# Nanobody variants against a PapB/FocB family regulator

The target, a PapB/FocB family fimbrial expression transcriptional regulator from Shewanella sp. Actino-trap-3: MNYLIQGGEPAERLQLLLQLTRIDSVEVIEALRSHYIYGLSKGNAAAVNCIEKSNLTRAIQRINEVAEVIEKVKALDWNKFGYKFEPREVA

The starting nanobody (VHH): QVQLVESGGGLVQAGGSLRLSCAASGISLSVFNLAWYRQDPGKQRALVARIEVLGGTTYDDSVKGRFTISRDNAKNTVHLQMNSLKPEDTAVYYCNAEKSLVGEEYWGQGTQVTVSS

Folding the sequences together gives this model.
Amino acid sequence: MNYLIQGGEPAERLQLLLQLTRIDSVEVIEALRSHYIYGLSKGNAAAVNCIEKSNLTRAIQRINEVAEVIEKVKALDWNKFGYKFEPREVA
Amino acid sequence: QVQLVESGGGLVQAGGSLRLSCAASGISLSVFNLAWYRQDPGKQRALVARIEVLGGTTYDDSVKGRFTISRDNAKNTVHLQMNSLKPEDTAVYYCNAEKSLVGEEYWGQGTQVTVSS
């Protein structure tokens, strides 16, 4: 299942998802931005950023795994709390 | 190789200003929470200012209104504008980049700030 949209992702969503990964390299992050924000194909996004397409494919798989878990949590929260969830103080 | 390199420290008279800069190589700062810490001799590093990935900021009470943290993701840098400096601001200042949820953290080597009376 694809939880991110080629050419349709807000930059902020991608940045938050990347915080939950160990994807840190400038080239891989720019390839993900080229693909998800600017809409280049995986092959073109990898080539423009000088990485192997297989490296980009692994990064895409990794970020979709994170996004999947987040969307499942959001679905449960929506059913129980009407979507809004505010952090509570810890005693 | 990941490196964070601070610059802009030095000696300044009380009431003066300094701008600290931290430049990264080997990582993109855009996906990290960024911070400046200070260290006094014999003490643990203490948070001075923090800026989150989406721009939210947190400051130690002693520097609110005087210091401003900012990030420039395009230049891969984070800055600390230090105004109205006091002698008690004298310390070594460290740049920090972290993704706490995945246990990832990087530190600079530190830059000395000395504020004379």

The site comprised the target's helical residues Glu12, Gln15, Leu16, Leu18, Gln19, Leu20, Val26 and Ile29, together with the loop from Thr21 to Ser25. All three of the binder's CDRs touched it. Numbering runs sequentially along each chain, without an antibody scheme. Every structure and binding effect described here was computed rather than measured.

Each variant was built on the current lead, the best design up to that point, beginning with the starting nanobody. Replacements always refer to the binder.

1. Val53→Ser in CDR2 was paired with Tyr106→Arg in CDR3. The valine had packed against the target's Gln15 and Gln19, while the tyrosine only grazed Asp24. The variant showed a predicted loss in affinity relative to the current lead. Ser53 hydrogen-bonded to both glutamines, Arg106 formed a salt bridge with Asp24, and the binder's Ser30 reached the target's Arg33. However, the binder's Lys99 lost its own salt bridge to Asp24, and Leu54 left Glu12. The new polar contacts apparently did not repay those they displaced.

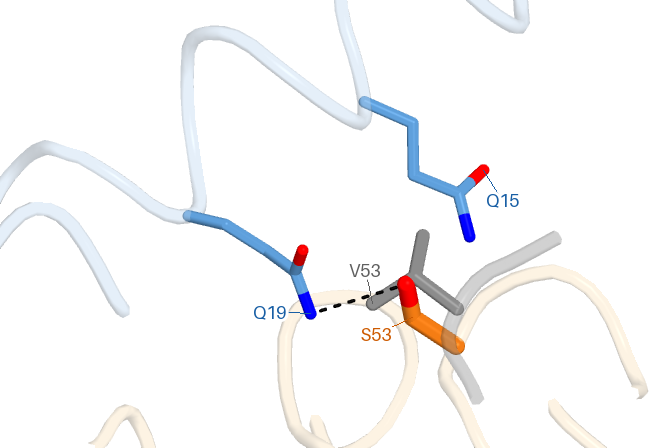
Val53→Ser beside the target's Gln15 and Gln19, with the old side chain gray, the new one orange and target residues blue. These views use one predicted model apiece and draw its polar contacts as dashes; only those that persist from model to model count as bonds in the text.

2. Ser30→Gly in CDR1 came with Leu54→Trp in CDR2. The serine's backbone had hydrogen-bonded to the target's Gln15, and the leucine had rested on Glu12 and Leu16. The pair was predicted to be affinity-reducing. Gly30 kept the backbone bond, and Trp54 lay on Gln15 and Leu16. The binder's Val31 gained a backbone bond to Gln19, but Asn33 lost its bond there, and Lys99 lost both its Gln19 packing and its Asp24 salt bridge. The bulky indole may have shifted the fit.

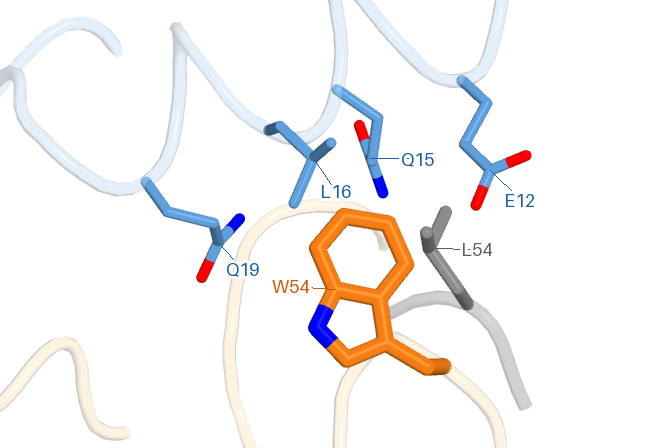
Leu54→Trp with the target's Glu12, Gln15, Leu16 and Gln19.

3. Asn33→Tyr in CDR1 and Val53→His in CDR2 changed a hydrogen-bond partner of the target's Gln19 and a side chain packed on Gln15 and Gln19. With both, predicted affinity fell sharply. No reliable bound arrangement emerged, so crowding of Gln19 by two rings was only a plausible explanation.

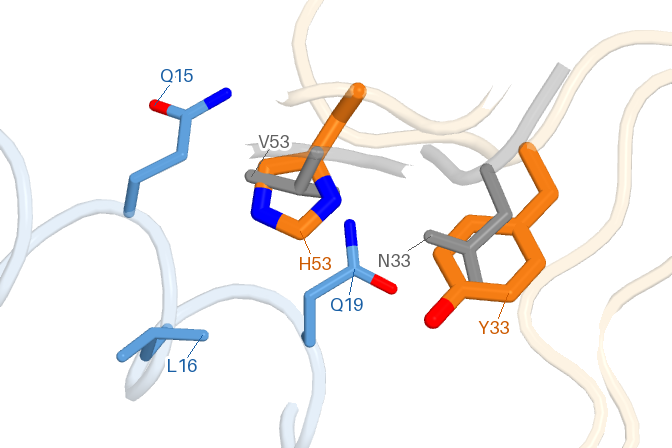
Val53→His and Asn33→Tyr near the target's Gln15, Leu16 and Gln19.

4. Leu54→Ile was combined with Gly103→Ala in CDR3. The leucine had contacted the target's Glu12 and Leu16, and the glycine had brushed Arg22. This binder was modelled as sticking less well than the current lead. Both new residues kept the same partners, so the contacts did not explain the loss.

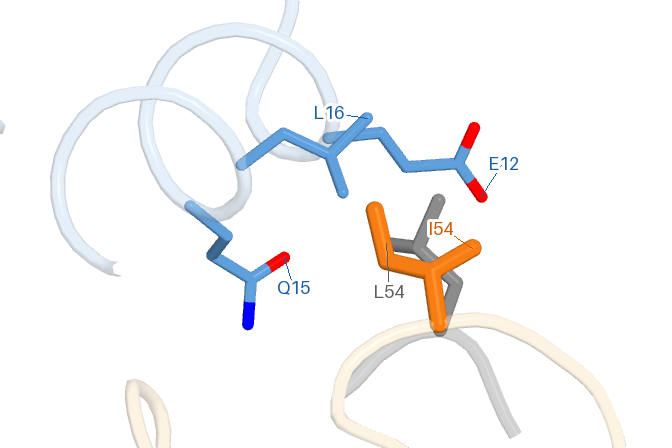
Leu54→Ile beside the target's Glu12, Gln15 and Leu16.

5. Lys99→Val changed a CDR3 residue that had hydrogen-bonded to the target's backbone at Leu18, Thr21 and Ile23, packed on Gln19 and paired with Asp24. It made a much looser binder by prediction, and the complex could not be modelled with confidence. Lysine's long chain can carry a positive amine to backbone carbonyls at a helix end. Valine has neither the reach nor the charge, and probably left the binder without an anchor.

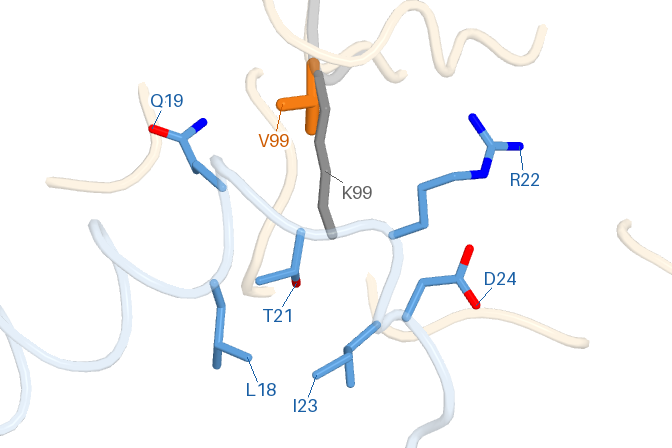
Lys99→Val with the target's Leu18, Gln19 and the stretch from Thr21 to Asp24.

6. Glu104→Arg reversed the charge of a CDR3 residue that had sat close to the target's negatively charged Asp24. The complex was predicted to form more readily. Arg104 made a salt bridge with Asp24 and packed on Arg22, and the binder's Tyr106 gained a hydrogen bond to Asp24. Turning repulsion into attraction seemed to outweigh the like charge of Arg22 nearby. This variant became the current lead.

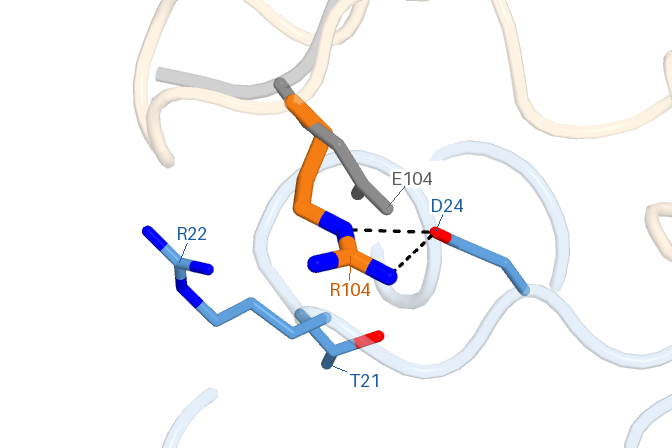
Glu104→Arg beside the target's Thr21, Arg22 and Asp24.

7. Ile27→Thr and Val31→Thr were both in CDR1, where the isoleucine had packed on the target's Asp24 and the valine on Leu18 and Ile29. The binder showed a large drop in computed affinity. Thr27 only skimmed Asp24 and Val26, and Thr31 kept Leu18 but lost Ile29. Polar hydroxyls likely suited this partly hydrophobic surface poorly, though the two effects could not be separated.

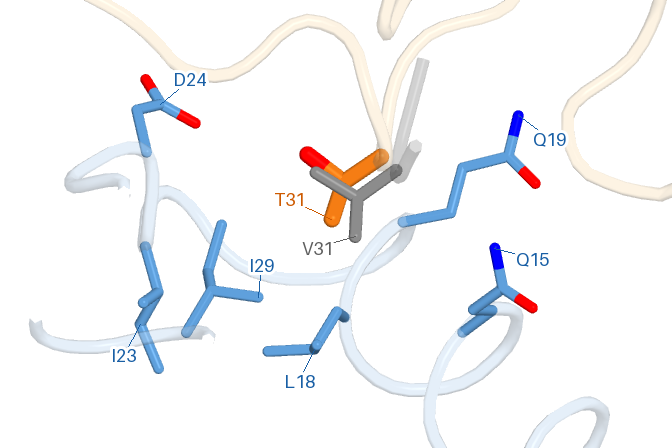
Val31→Thr among target residues including Leu18, Ile23 and Ile29.

8. Tyr106→Lys exchanged the tyrosine now hydrogen-bonded to the target's Asp24 for a positive side chain. The replacement was computed to be affinity-reducing. Lys106 found no stable partner, and the salt bridge from the binder's Lys99 to Asp24 disappeared. With Lys99 and Arg104 already there, more positive charge may have been of less use than a neutral hydroxyl on a rigid ring.

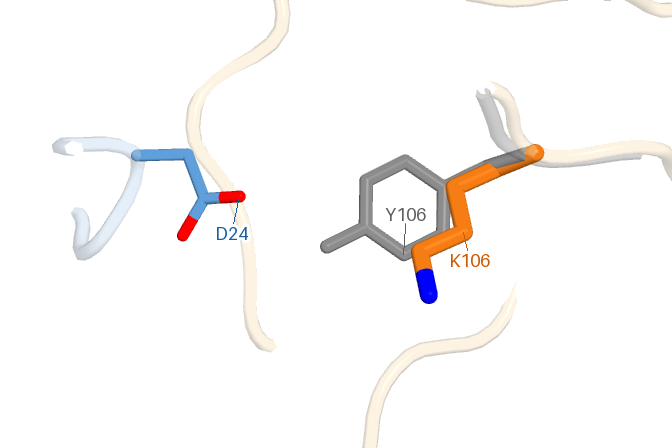
Tyr106→Lys and the target's Asp24.

9. Gly26→Arg and Asn33→Lys were made together in CDR1. The glycine had lightly touched the target's Asp24, Ser25 and Val26, and the asparagine had hydrogen-bonded to Gln19. With this pair, predicted affinity rose. Arg26 formed a backbone-to-backbone hydrogen bond with the target's Val26, Lys33 only grazed Gln19, and the binder's Arg104 gained a bond to the backbone of Arg22. A better-seated CDR1 was a possible cause, although neither replacement was tested alone. Both were carried forward with Arg104 as the current lead.

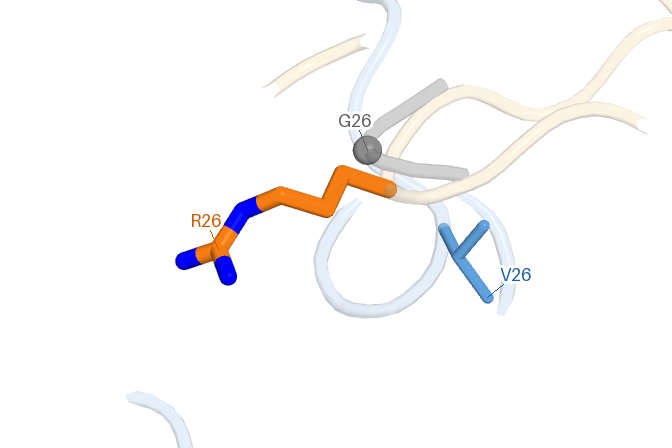
Gly26→Arg next to the target's Val26.

10. Ser28→Asn in CDR1 accompanied Leu54→Phe. The serine had shared a backbone hydrogen bond with the target's Asp24 and packed on Val26, while the leucine lay on Glu12 and Leu16. The binder was predicted to stick far less well than the current lead. Both residues kept their partners, with Asn28 adding Ile29 and Phe54 adding Gln15. The contacts gave no clear reason for the drop, and touching more of the target did not help.

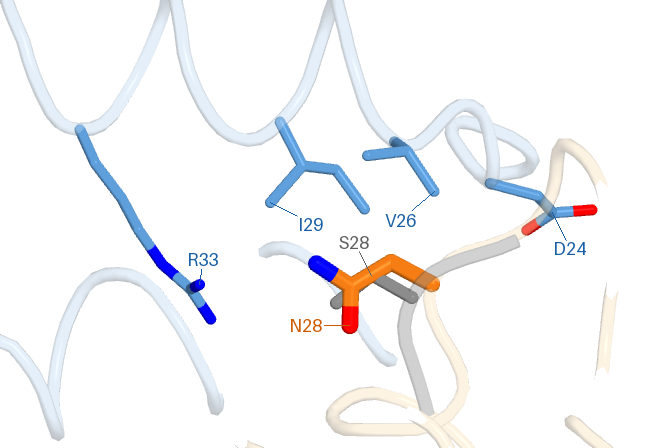
Ser28→Asn with the target's Asp24, Val26, Ile29 and Arg33.

11. Ser28→Asp placed an acid at the same position, which had contacted the target's Asp24 backbone and Val26. The binder came out neither tighter nor looser in the prediction, and the current lead stayed. Asp28 preserved those contacts, packed on Ile29 and formed a salt bridge with the target's Arg33, while the binder's Arg104 lost its bond to the Arg22 backbone. Gains and losses may have cancelled.

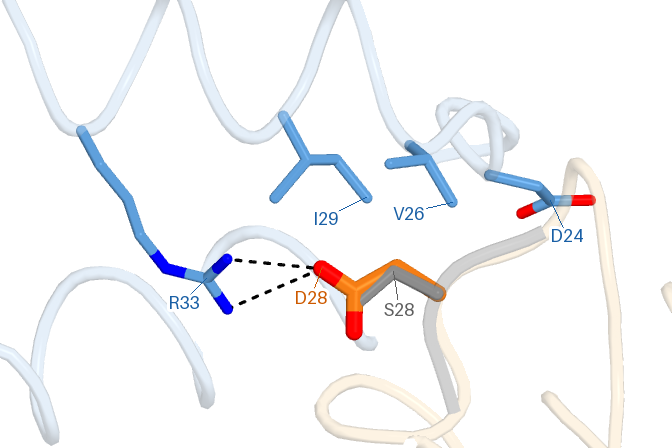
Ser28→Asp with the target's Asp24, Val26, Ile29 and Arg33.

12. Lys33→Arg was paired with Leu54→Ala. The lysine had been in marginal contact with the target's Gln19, and the leucine had covered Glu12 and Leu16. The modelled complex formed much less readily. Neither new residue held a lasting contact. Alanine was probably too short to reach the helix, though the arginine may also have contributed.

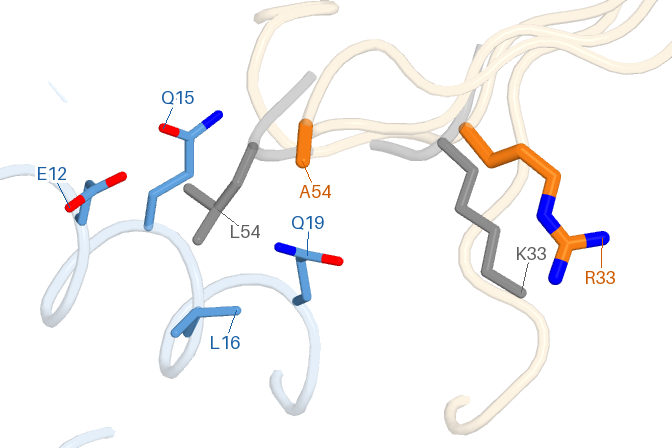
Leu54→Ala and Lys33→Arg near the target's Glu12, Gln15, Leu16 and Gln19.

13. Lys33→Pro changed only the residue that grazed the target's Gln19. Predicted affinity was about level with the current lead, which was retained. Pro33 packed on Gln19 and the binder's Gly103 gained a backbone bond to Arg22, while Lys99 lost its salt bridge to Asp24. This suggested that position 33 did not need a positive charge, and that losing the salt bridge could be offset.

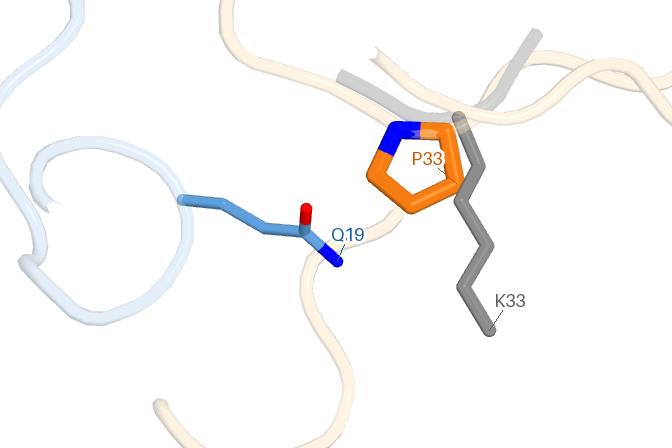
Lys33→Pro beside the target's Gln19.

14. Ile27→Thr and Tyr106→His altered two partners of the target's Asp24, one through packing and the other through a hydrogen bond. The pair was predicted to be strongly affinity-reducing. Thr27 still packed on Asp24, now joined by the binder's Val31, but His106 scarcely reached it. Lys99 lost its salt bridge, and Arg104 its bond to the Arg22 backbone. The polar network around the target's loop appeared to have loosened.

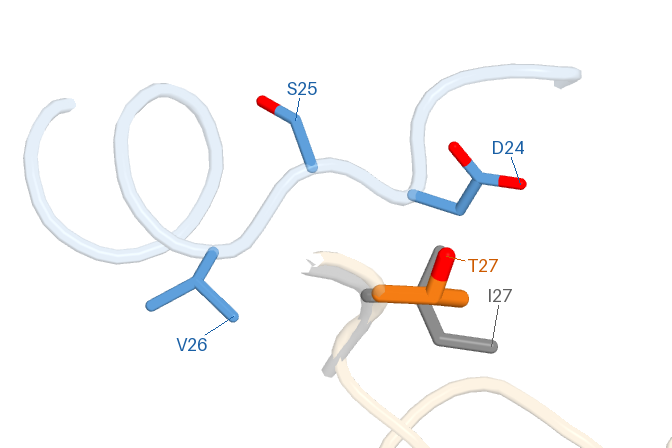
Ile27→Thr with the target's Asp24, Ser25 and Val26.

15. Val53→Ser was combined with Arg104→Gln. The valine had packed on the target's Gln15 and Gln19, and the arginine had engaged Arg22 and paired with Asp24. Computed affinity fell steeply. Ser53 hydrogen-bonded to Gln19, and the binder's Leu54 picked up Gln15. Gln104 kept the Arg22 contacts but offered Asp24 only a neutral hydrogen bond, and the Lys99 salt bridge also vanished. Weaker charge pairing and lost valine packing could both have mattered.

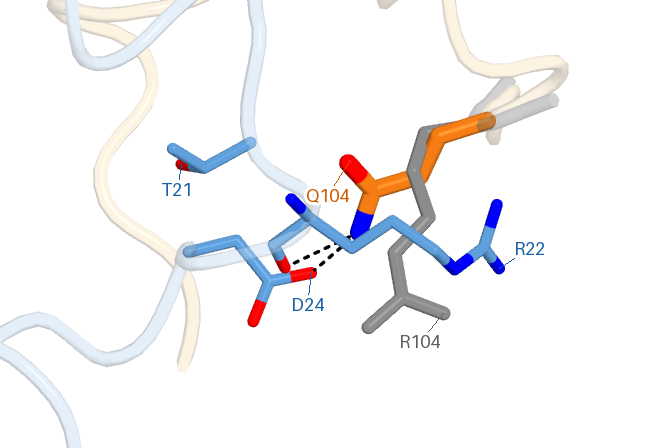
Arg104→Gln beside the target's Thr21, Arg22 and Asp24.

16. Arg26→Pro changed the residue whose backbone had bonded to that of the target's Val26. The binder was expected to stick less well than the current lead. Pro26 kept the bond, so the contacts did not account for the result. Proline's rigidity or the loss of positive charge might have been responsible.

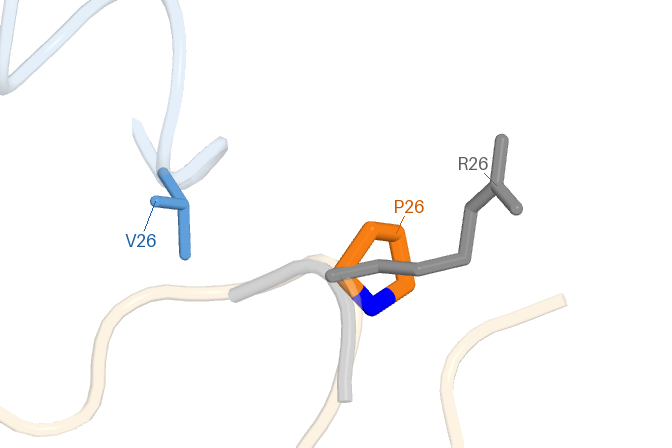
Arg26→Pro next to the target's Val26.

17. Ile27→Arg put a positive side chain where the isoleucine had packed on the target's Asp24. It gave a looser binder in the prediction. Arg27 kept the packing and formed a salt bridge with Asp24, but the binder's Lys99 lost its own. The arginine seemed to compete for an acid that already had partners.

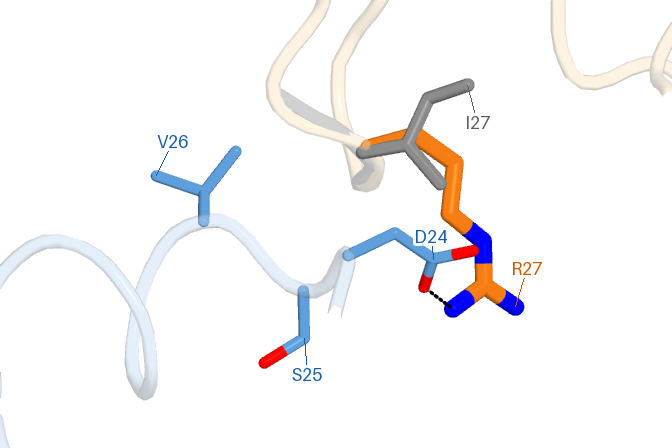
Ile27→Arg with the target's Asp24, Ser25 and Val26.

The best design overall was variant 9, carrying Gly26→Arg, Asn33→Lys and Glu104→Arg. It was predicted to bind far better than the starting nanobody, with a confidently modelled interface.

Its sequence: QVQLVESGGGLVQAGGSLRLSCAASRISLSVFKLAWYRQDPGKQRALVARIEVLGGTTYDDSVKGRFTISRDNAKNTVHLQMNSLKPEDTAVYYCNAEKSLVGREYWGQGTQVTVSS

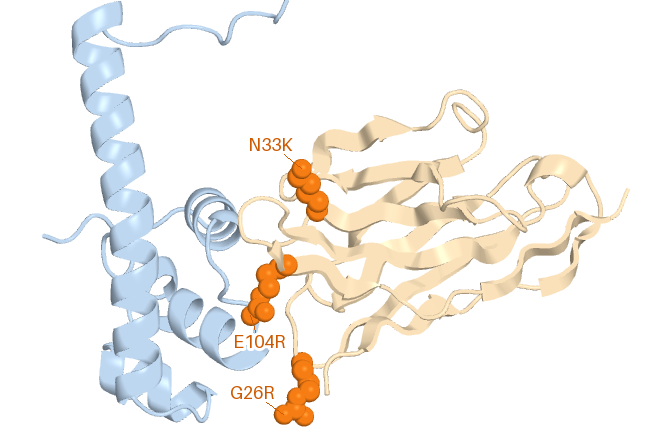
The final complex, with the target pale blue, the binder pale orange and side chains that differ from the start shown as orange spheres.

The predictions favored a binder organized around the target's Asp24 and its loop. Lys99 supplied a long, positive side chain that reached the target's backbone, Arg104 added a salt bridge, and Tyr106 gave a neutral hydrogen bond. The binder's Ile27 and Phe32 packed on Asp24, while backbone bonds from Arg26 and Ser28 held CDR1 alongside. Position 28 also accepted aspartate, and position 33 accepted proline.

Elsewhere, the favored design used medium-sized hydrophobic side chains: Val31 on the target's Leu18 and Ile29, Val53 on Gln15 and Gln19, and Leu54 on Glu12 and Leu16. Every variant that changed these fared worse, though always with a second replacement present. The binder's Leu101 and Val102 covered Leu20 but were never varied.

The predictions argued against an acid at position 104, valine at 99, proline at 26 and extra positive charge at 27 or 106. Less certainly, they disfavored small polar residues at 27, 31 and 53, and either rings or a shortened side chain at 54.